An arginine in a helix of the target, the transcriptional activator FeaR of Klebsiella pneumoniae, sits where the CDR loops of the starting nanobody converge.

The target sequence is: MRPVLHQRDPAPSRREKQFQKIIALIDASIQSEHLRPEWLASETGMSVRSLYRLFADQGLVVAQYIKNRRLDLCAQALQNVHDDEKLAGIGYRWGFSDHSHFSTAFKQRFGVTPGEYRKRCR

The starting nanobody is: ELQLVESGGGLVQAGGSLTVSCAASGFLLSTNLTGWSRQAPGKERELVAYIFLAGVTIYEDTVKGRFTISRDNAKNTLYLQMNSLKPEDTAMYYCARSTLGVHSPDYWGQGTQVTVSG

Predicted structure:
Amino acid sequence: MRPVLHQRDPAPSRREKQFQKIIALIDASIQSEHLRPEWLASETGMSVRSLYRLFADQGLVVAQYIKNRRLDLCAQALQNVHDDEKLAGIGYRWGFSDHSHFSTAFKQRFGVTPGEYRKRCR
Amino acid sequence: ELQLVESGGGLVQAGGSLTVSCAASGFLLSTNLTGWSRQAPGKERELVAYIFLAGVTIYEDTVKGRFTISRDNAKNTLYLQMNSLKPEDTAMYYCARSTLGVHSPDYWGQGTQVTVSG
Repeated sequence: MRPVLHQRDPAPSRREKQFQKIIALIDASIQSEHLRPEWLASETGMSVRSLYRLFADQGLVVAQYIKNRRLDLCAQALQNVHDDEKLAGIGYRWGFSDHSHFSTAFKQRFGVTPGEYRKRCR
Repeated sequence: ELQLVESGGGLVQAGGSLTVSCAASGFLLSTNLTGWSRQAPGKERELVAYIFLAGVTIYEDTVKGRFTISRDNAKNTLYLQMNSLKPEDTAMYYCARSTLGVHSPDYWGQGTQVTVSG
């Protein structure tokens, strides 16, 4: 274990608490088109470099984390959709501006297209 | 350092049940895509089950309905409950983390052997 990574038994470090606050801010802002690493750094009073390092300490890339979180929420939304009328709009609701890019990213993450995913949930 | 340590494997009769677990350190299960893959002798490693950040789960078709993935975020531990086990479920079971998607894991453990006889 690297010295900067703590076991879960001790109280959370200052960096771990800071990370959790940023995760909460991402969740609160997840549908905003303004949610970008630069905006996050500004809102939390840190440099973009410090933000990237904080995520790297957790094994994450901040931009990819935001995209992944949005995809997971899309999948959750697809579990509740009754027909095809909302499929095209699901990516838009969760911050994707292009249906083709949404479908490609969704398939990369879940292994199936959004349409296939919804069919399997039924 | 990032670590995934599987445990709970063993020998089970066909039709039986077994739970394997995976203790994660160096990262949080609540912020990472994690799941289980397996590799039978002479075969490629295949996806078994994944649990996503919002708790959404996916399963490989042949295990759906028999296997249940879950996690305990307080213990940072991932579980796979396997019911109605069949000889074809015999494999080394690996806990995995993926940054991109379910077919591209970037960390996994040493595995735990599950052997189903009969």

That arginine is R109, with each chain numbered sequentially rather than by an antibody scheme. All structures here are modeled, and the effects on binding are estimates that no experiment has tested. Each candidate is made from and compared with the reference, the best design so far. Substitutions are always in the nanobody.

What follows from L33Q in CDR1 and G101Y in CDR3, where leucine rests against target R109 and glycine grazes target Q108 and R109?

Prediction: The effect is strongly negative, and the nanobody cannot be placed reliably. Lost nonpolar contact or crowding by tyrosine could be responsible.

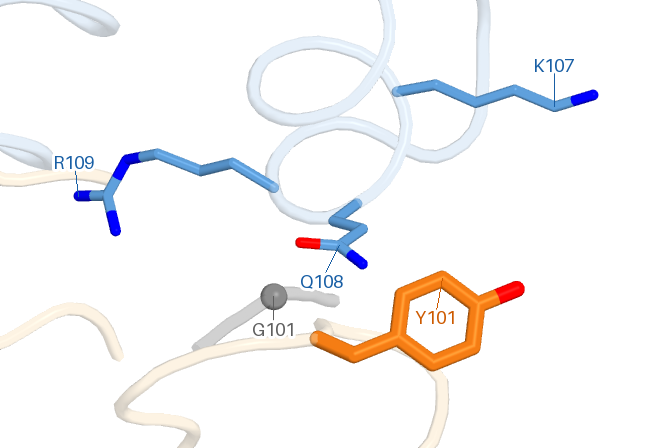
G101Y is shown near target K107, Q108 and R109, with the old side chain gray, the new one orange and target residues blue. Dashes in these pictures mark polar contacts in a single prediction; the discussion ignores those that don't recur across predictions.

T31 in CDR1 nestles against target F19, I23 and Y65. How does T31M fare?

Prediction: A large negative effect results, with no dependable binding geometry. Although methionine suits a hydrophobic patch chemically, it may be too long for this space.

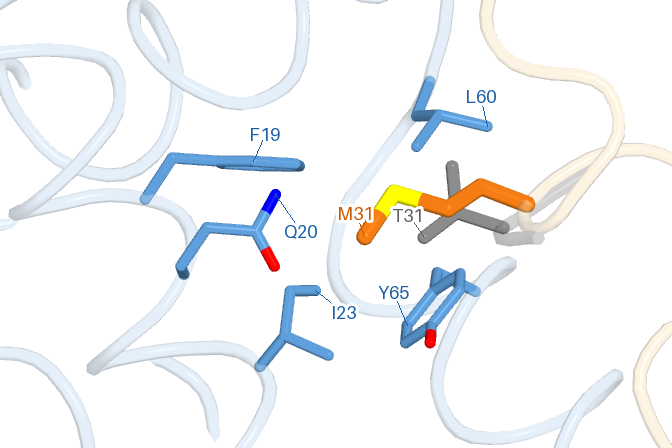
T31M is shown with target F19, I23 and Y65.

What about L28F in CDR1 with G100 replacing L100 in CDR3 (L100G), when L28 skims target F19, Q20 and Q58, and L100 leans on target Q64?

Prediction: The effect is positive, and both substitutions enter the reference. F28 lies against target E16, F19, Q20 and Q58, while the G100 backbone hydrogen-bonds to target R109. The ring probably covers more surface, though this pair alone cannot assign credit.

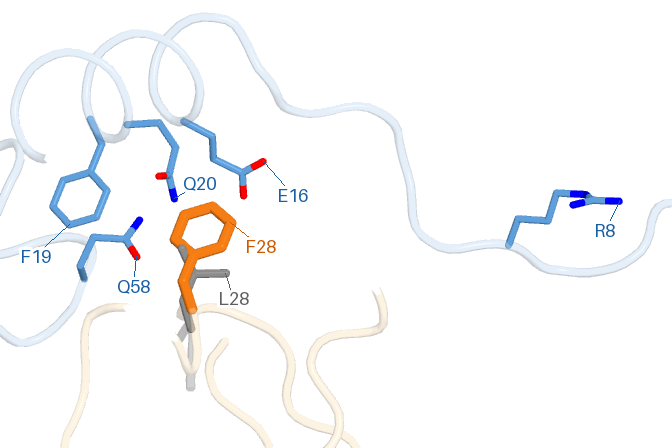
L28F is shown with target E16, F19, Q20 and Q58.

In CDR2, L53 contacts target Y65, R69 and D72, with a backbone hydrogen bond to D72. What does L53A do?

Prediction: It has a positive effect and is carried forward. Alanine only brushes target R69 and D72, so the contacts do not explain the gain; leucine may fit awkwardly.

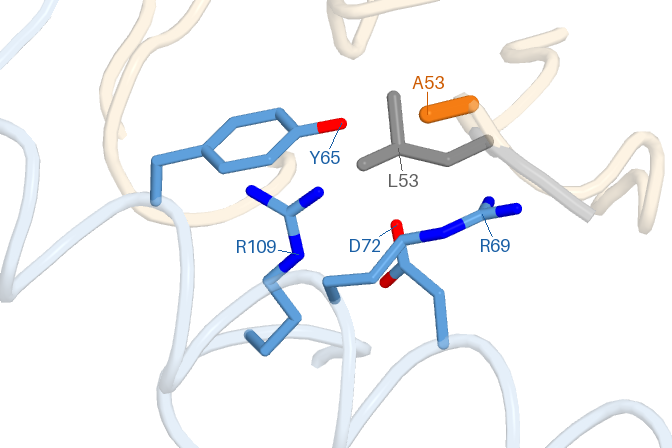
L53A is shown with target Y65, R69 and D72.

Does D106K matter, at a CDR3 position with no lasting target contact?

Prediction: The effect is negative. Lysine also stays clear of the target, while nanobody R97 gains a hydrogen bond to the target Q58 backbone. The charge reversal may act indirectly, through loop shape or electrostatics.

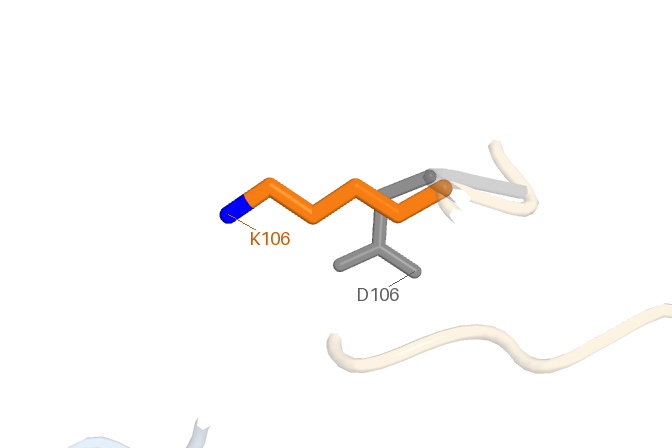
D106K is shown with no target residue close enough to draw.

How does G101N turn out, where glycine lightly meets target Q108 and R109?

Prediction: This candidate comes out negative. Asparagine presses against both residues and the nanobody A53 backbone bonds to target D72, but nanobody L33 loses its contact with R109. The added side chain may disturb the fit around that arginine.

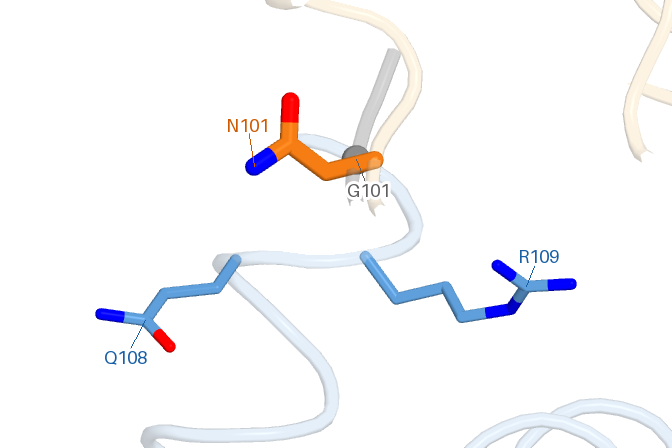
G101N is shown with target Q108 and R109.

What if G101N, beside target Q108 and R109, comes with T99A in CDR3, where the threonine backbone hydrogen-bonds to target Q64 and N68?

Prediction: The effect is about neutral, so the reference stands. A99 keeps the N68 bond, and N101 contacts Q108 and R109. Hydrogen bonds also form from the nanobody A53 backbone to target D72 and from nanobody R97 to the target G59 backbone. Alanine may help the loop accommodate asparagine.

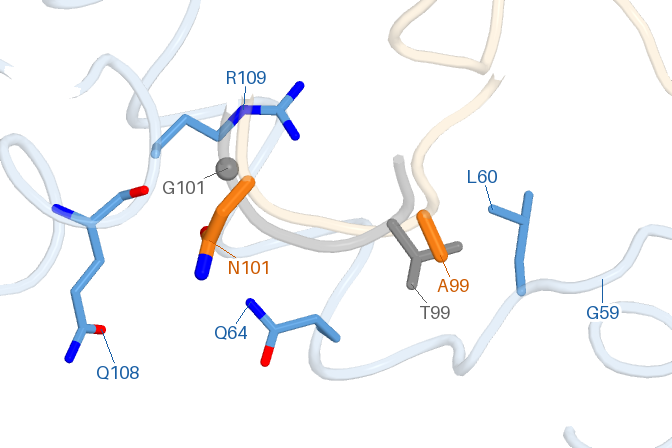
T99A and G101N are shown with target Q64, Q108 and R109.

A53 makes only glancing contact with target R69 and D72. What comes of A53D?

Prediction: Little changes, and alanine stays. Aspartate forms a salt bridge with target R109 and a backbone hydrogen bond to target D72, but repulsion from the nearby negative charge of D72 plausibly cancels the benefit.

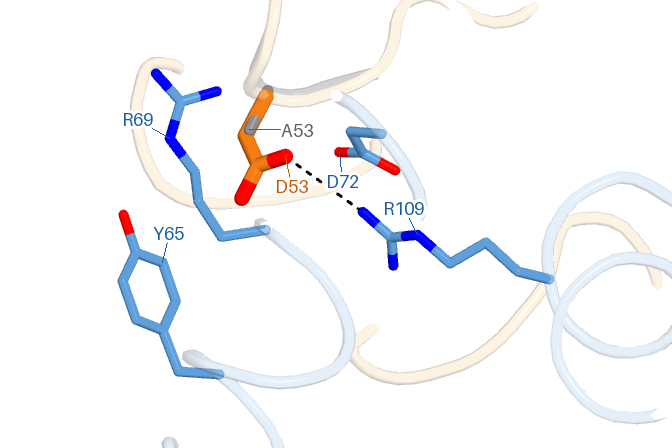
A53D is shown with target R69, D72 and R109.

What happens with F28T and V56W, where F28 covers target E16, F19 and Q58, and V56 in CDR2 meets target A75, Q76, Q79 and F110?

Prediction: Their joint effect is strongly negative, leaving no trustworthy model of the complex. Threonine may be too small for its patch, tryptophan too large for its own, or both.

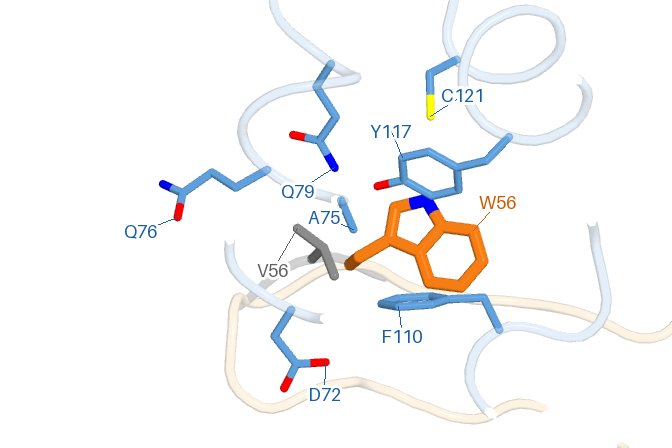
V56W is shown with target A75, Q76, Q79 and F110.

In CDR2, F52 sits against target D72, R109 and F110, and V56 against target A75, Q76, Q79 and F110. How do F52L and V56T fare together?

Prediction: The result is sharply negative. L52 retains D72 and F110 but loses R109, and T56 merely grazes target Q76, Q79 and Y117. Nanobody R97 gains a bond to the target Q58 backbone. Aromatic rings pair well with arginine, and threonine is more polar than valine, so either substitution could contribute.

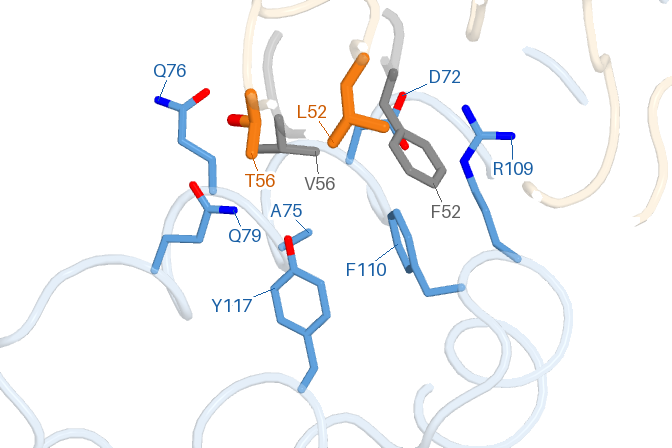
F52L and V56T are shown with target D72, Q76, R109 and F110.

What does G100S bring, where the glycine backbone hydrogen-bonds to target R109?

Prediction: Its effect is essentially neutral, and glycine remains. Serine makes the same backbone bond, suggesting that a small side chain is tolerated here.

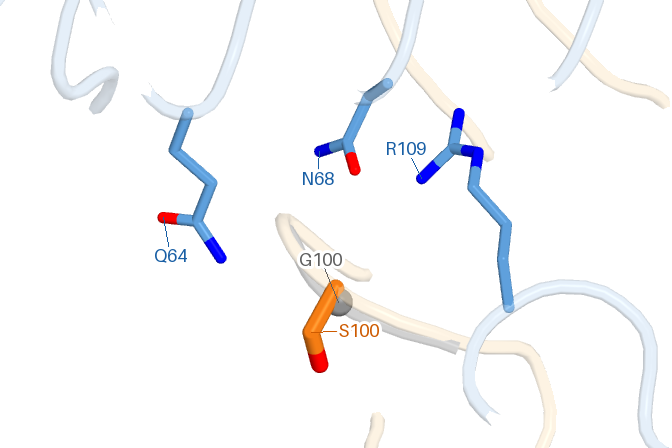
G100S is shown with target Q64, N68 and R109.

R97 in CDR3 just reaches target Q58 and G59. What is the effect of R97L?

Prediction: It is strongly negative, and the nanobody's placement becomes uncertain. Such faint contacts do not explain the loss; arginine may support the shape of CDR3.

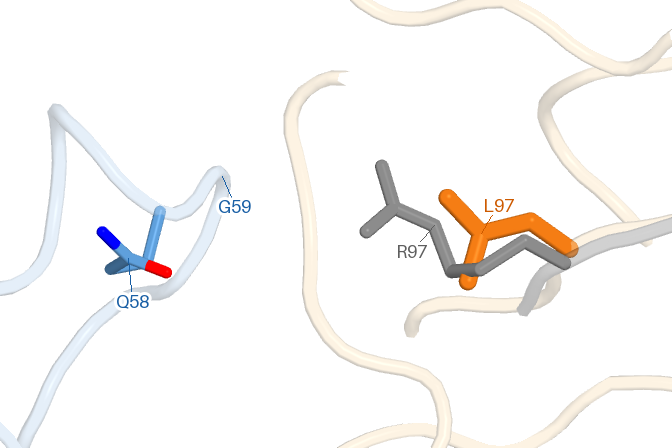
R97L is shown with target Q58 and G59.

What follows from F28L alone, replacing the ring that lies on target E16, F19 and Q58?

Prediction: A negative effect follows. Leucine holds only F19. Because this reversal is isolated, it supports a contribution from phenylalanine itself, probably through its broader surface.

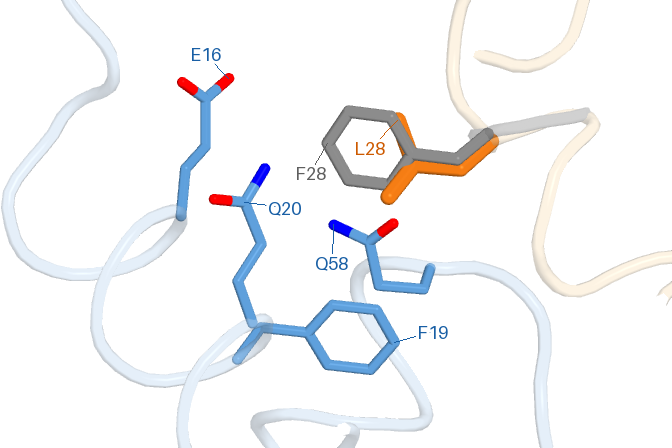
F28L is shown with target E16, F19 and Q58.

How about F28L with G100L, where F28 meets target E16, F19 and Q58, and the G100 backbone bonds to target R109?

Prediction: The pair has a negative effect. L28 keeps only F19, while L100 contacts target Q64 and preserves the R109 bond. That bond therefore does not require glycine, and the missing ring may be enough to explain the decline.

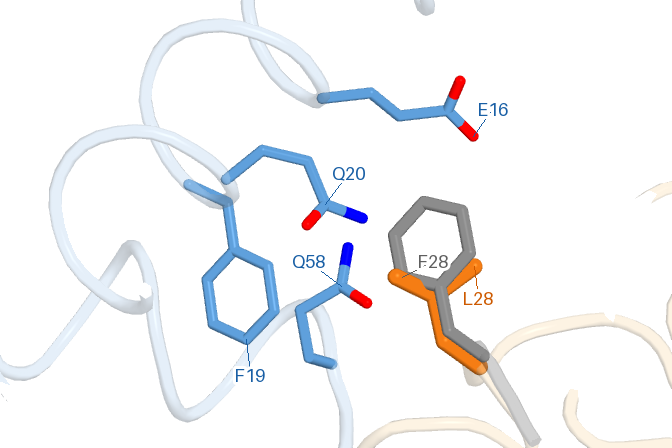
F28L is shown with target E16, F19, Q20 and Q58.

Valine at position 56 is tucked against target A75, Q76, Q79 and F110. What does V56K do?

Prediction: The effect is negative by a wide margin. Lysine keeps only Q79, and nanobody F52 loses target D72, although nanobody R97 bonds to the target Q58 backbone. A long, charged side chain seems ill suited to this snug position.

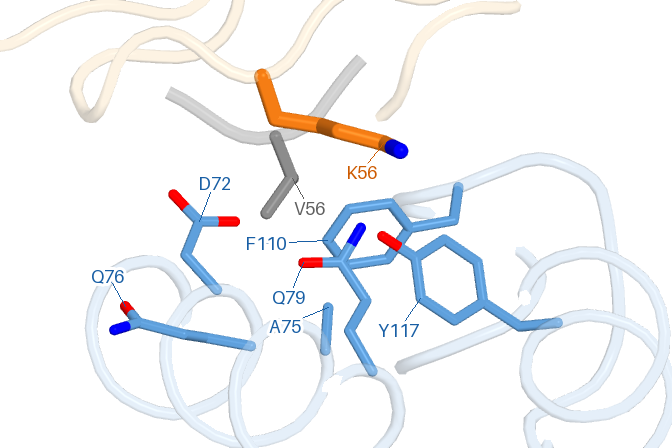
V56K is shown with target D72, A75, Q76, Q79 and F110.

N32 in CDR1 skims target L60, while V102 in CDR3 touches target F110 and shares a backbone-to-backbone hydrogen bond with target R109. What about N32M with V102Y?

Prediction: Together they are strongly negative. M32 contacts target G59 and L60, and Y102 keeps F110 but loses the R109 bond. Nanobody L33 also loses R109, F28 trades target E16 for Q20, and the A53 backbone gains bonds to target R69 and D72. Disruption around R109 probably outweighs the additions, though neither substitution can be singled out.

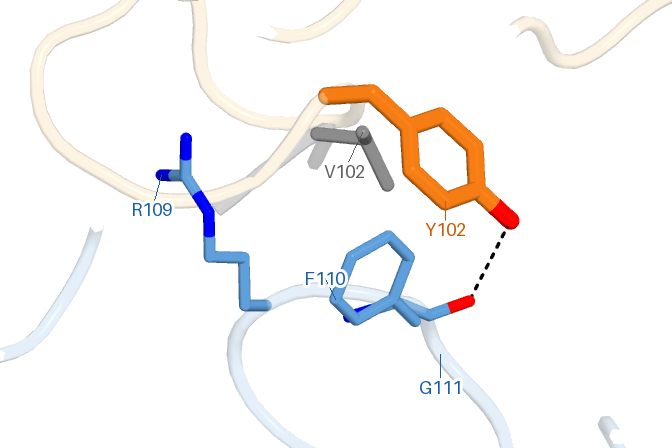
V102Y is shown with target R109, F110 and G111.

What comes of L33I with F52N, when both original residues touch target R109, and F52 also meets target D72 and F110?

Prediction: The negative effect is large, with no reliable docking arrangement. Exchanging a ring for a small amide may strip away nonpolar contact, but the different branching of isoleucine could also matter.

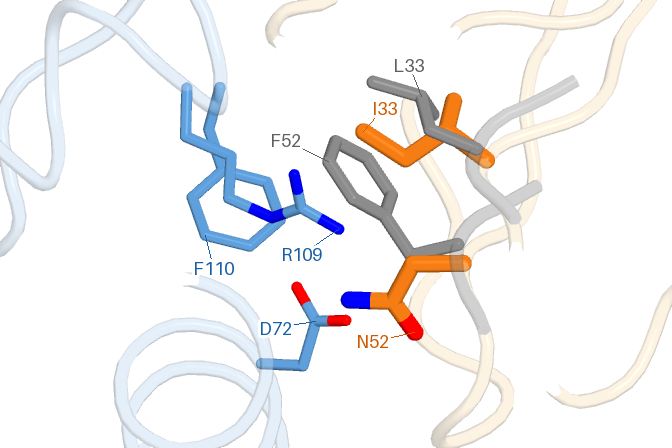
L33I and F52N are shown with target D72, R109 and F110.

How does A53I fare, where alanine scarcely reaches target R69 and D72?

Prediction: The effect is positive, and this candidate becomes the reference. Isoleucine settles against target Y65 and R69, and its backbone hydrogen-bonds to D72. Since alanine outperforms leucine and roughly matches aspartate, shape probably matters more than bulk: isoleucine branches closer to the backbone than leucine does.

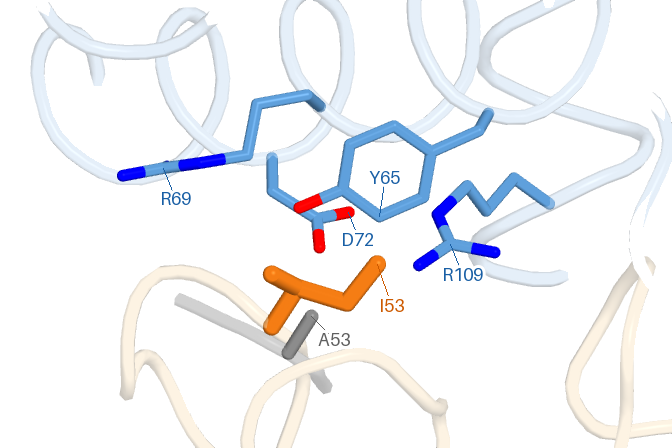
A53I is shown with target Y65, R69 and D72.

What does T99A do by itself, where the threonine backbone bonds to target Q64 and N68?

Prediction: There is no appreciable effect, and threonine stays. A99 keeps only the N68 bond, while nanobody R97 gains one to the target G59 backbone, perhaps in compensation.

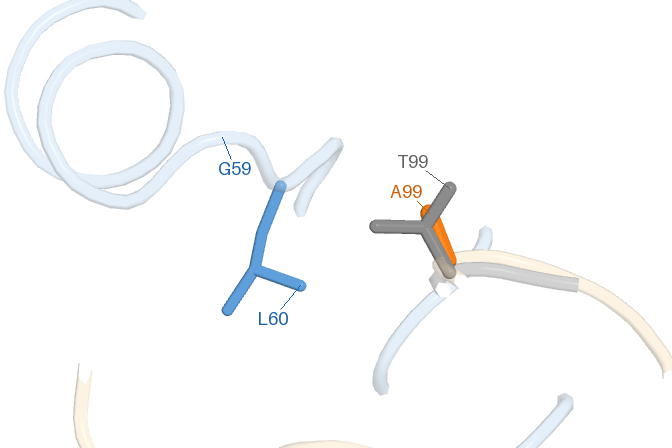
T99A is shown with target G59 and L60.

The best design overall carries L28F, L53I and L100G. It is predicted to be far better than the start, with moderate confidence in its modeled interface.

Its sequence is: ELQLVESGGGLVQAGGSLTVSCAASGFFLSTNLTGWSRQAPGKERELVAYIFIAGVTIYEDTVKGRFTISRDNAKNTLYLQMNSLKPEDTAMYYCARSTGGVHSPDYWGQGTQVTVSG

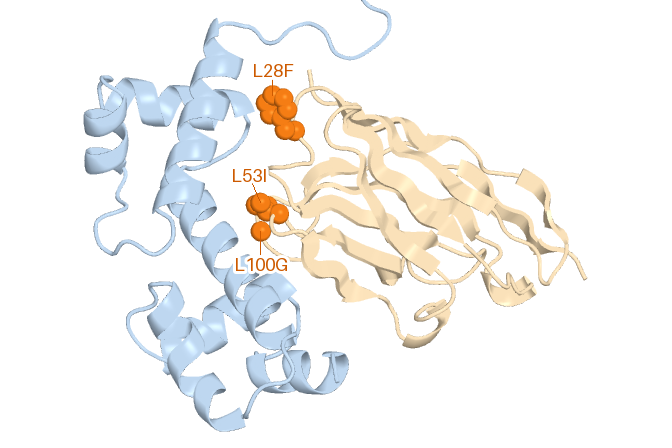
The final complex shows the target in pale blue, the nanobody in pale orange and the side chains that differ from the start as orange spheres.

Against this target, the predictions favor closely fitted, mostly nonpolar side chains. In CDR1, that means an aromatic F28 over target E16, F19 and Q58, and a compact T31 beside target F19, I23 and Y65. In CDR2, it means a branched I53 against target Y65 and R69, and a small V56 against target A75, Q76 and F110. Target R109 is best surrounded by nanobody L33 and F52, with backbone hydrogen bonds from positions 100 and 102.

The predictions also favor keeping nanobody R97, G101 and D106 despite their sparse contacts, while allowing alanine at 99 and serine at 100. They argue against methionine at 31, lysine at 56, and combinations that gain contacts elsewhere while loosening the hold on target R109.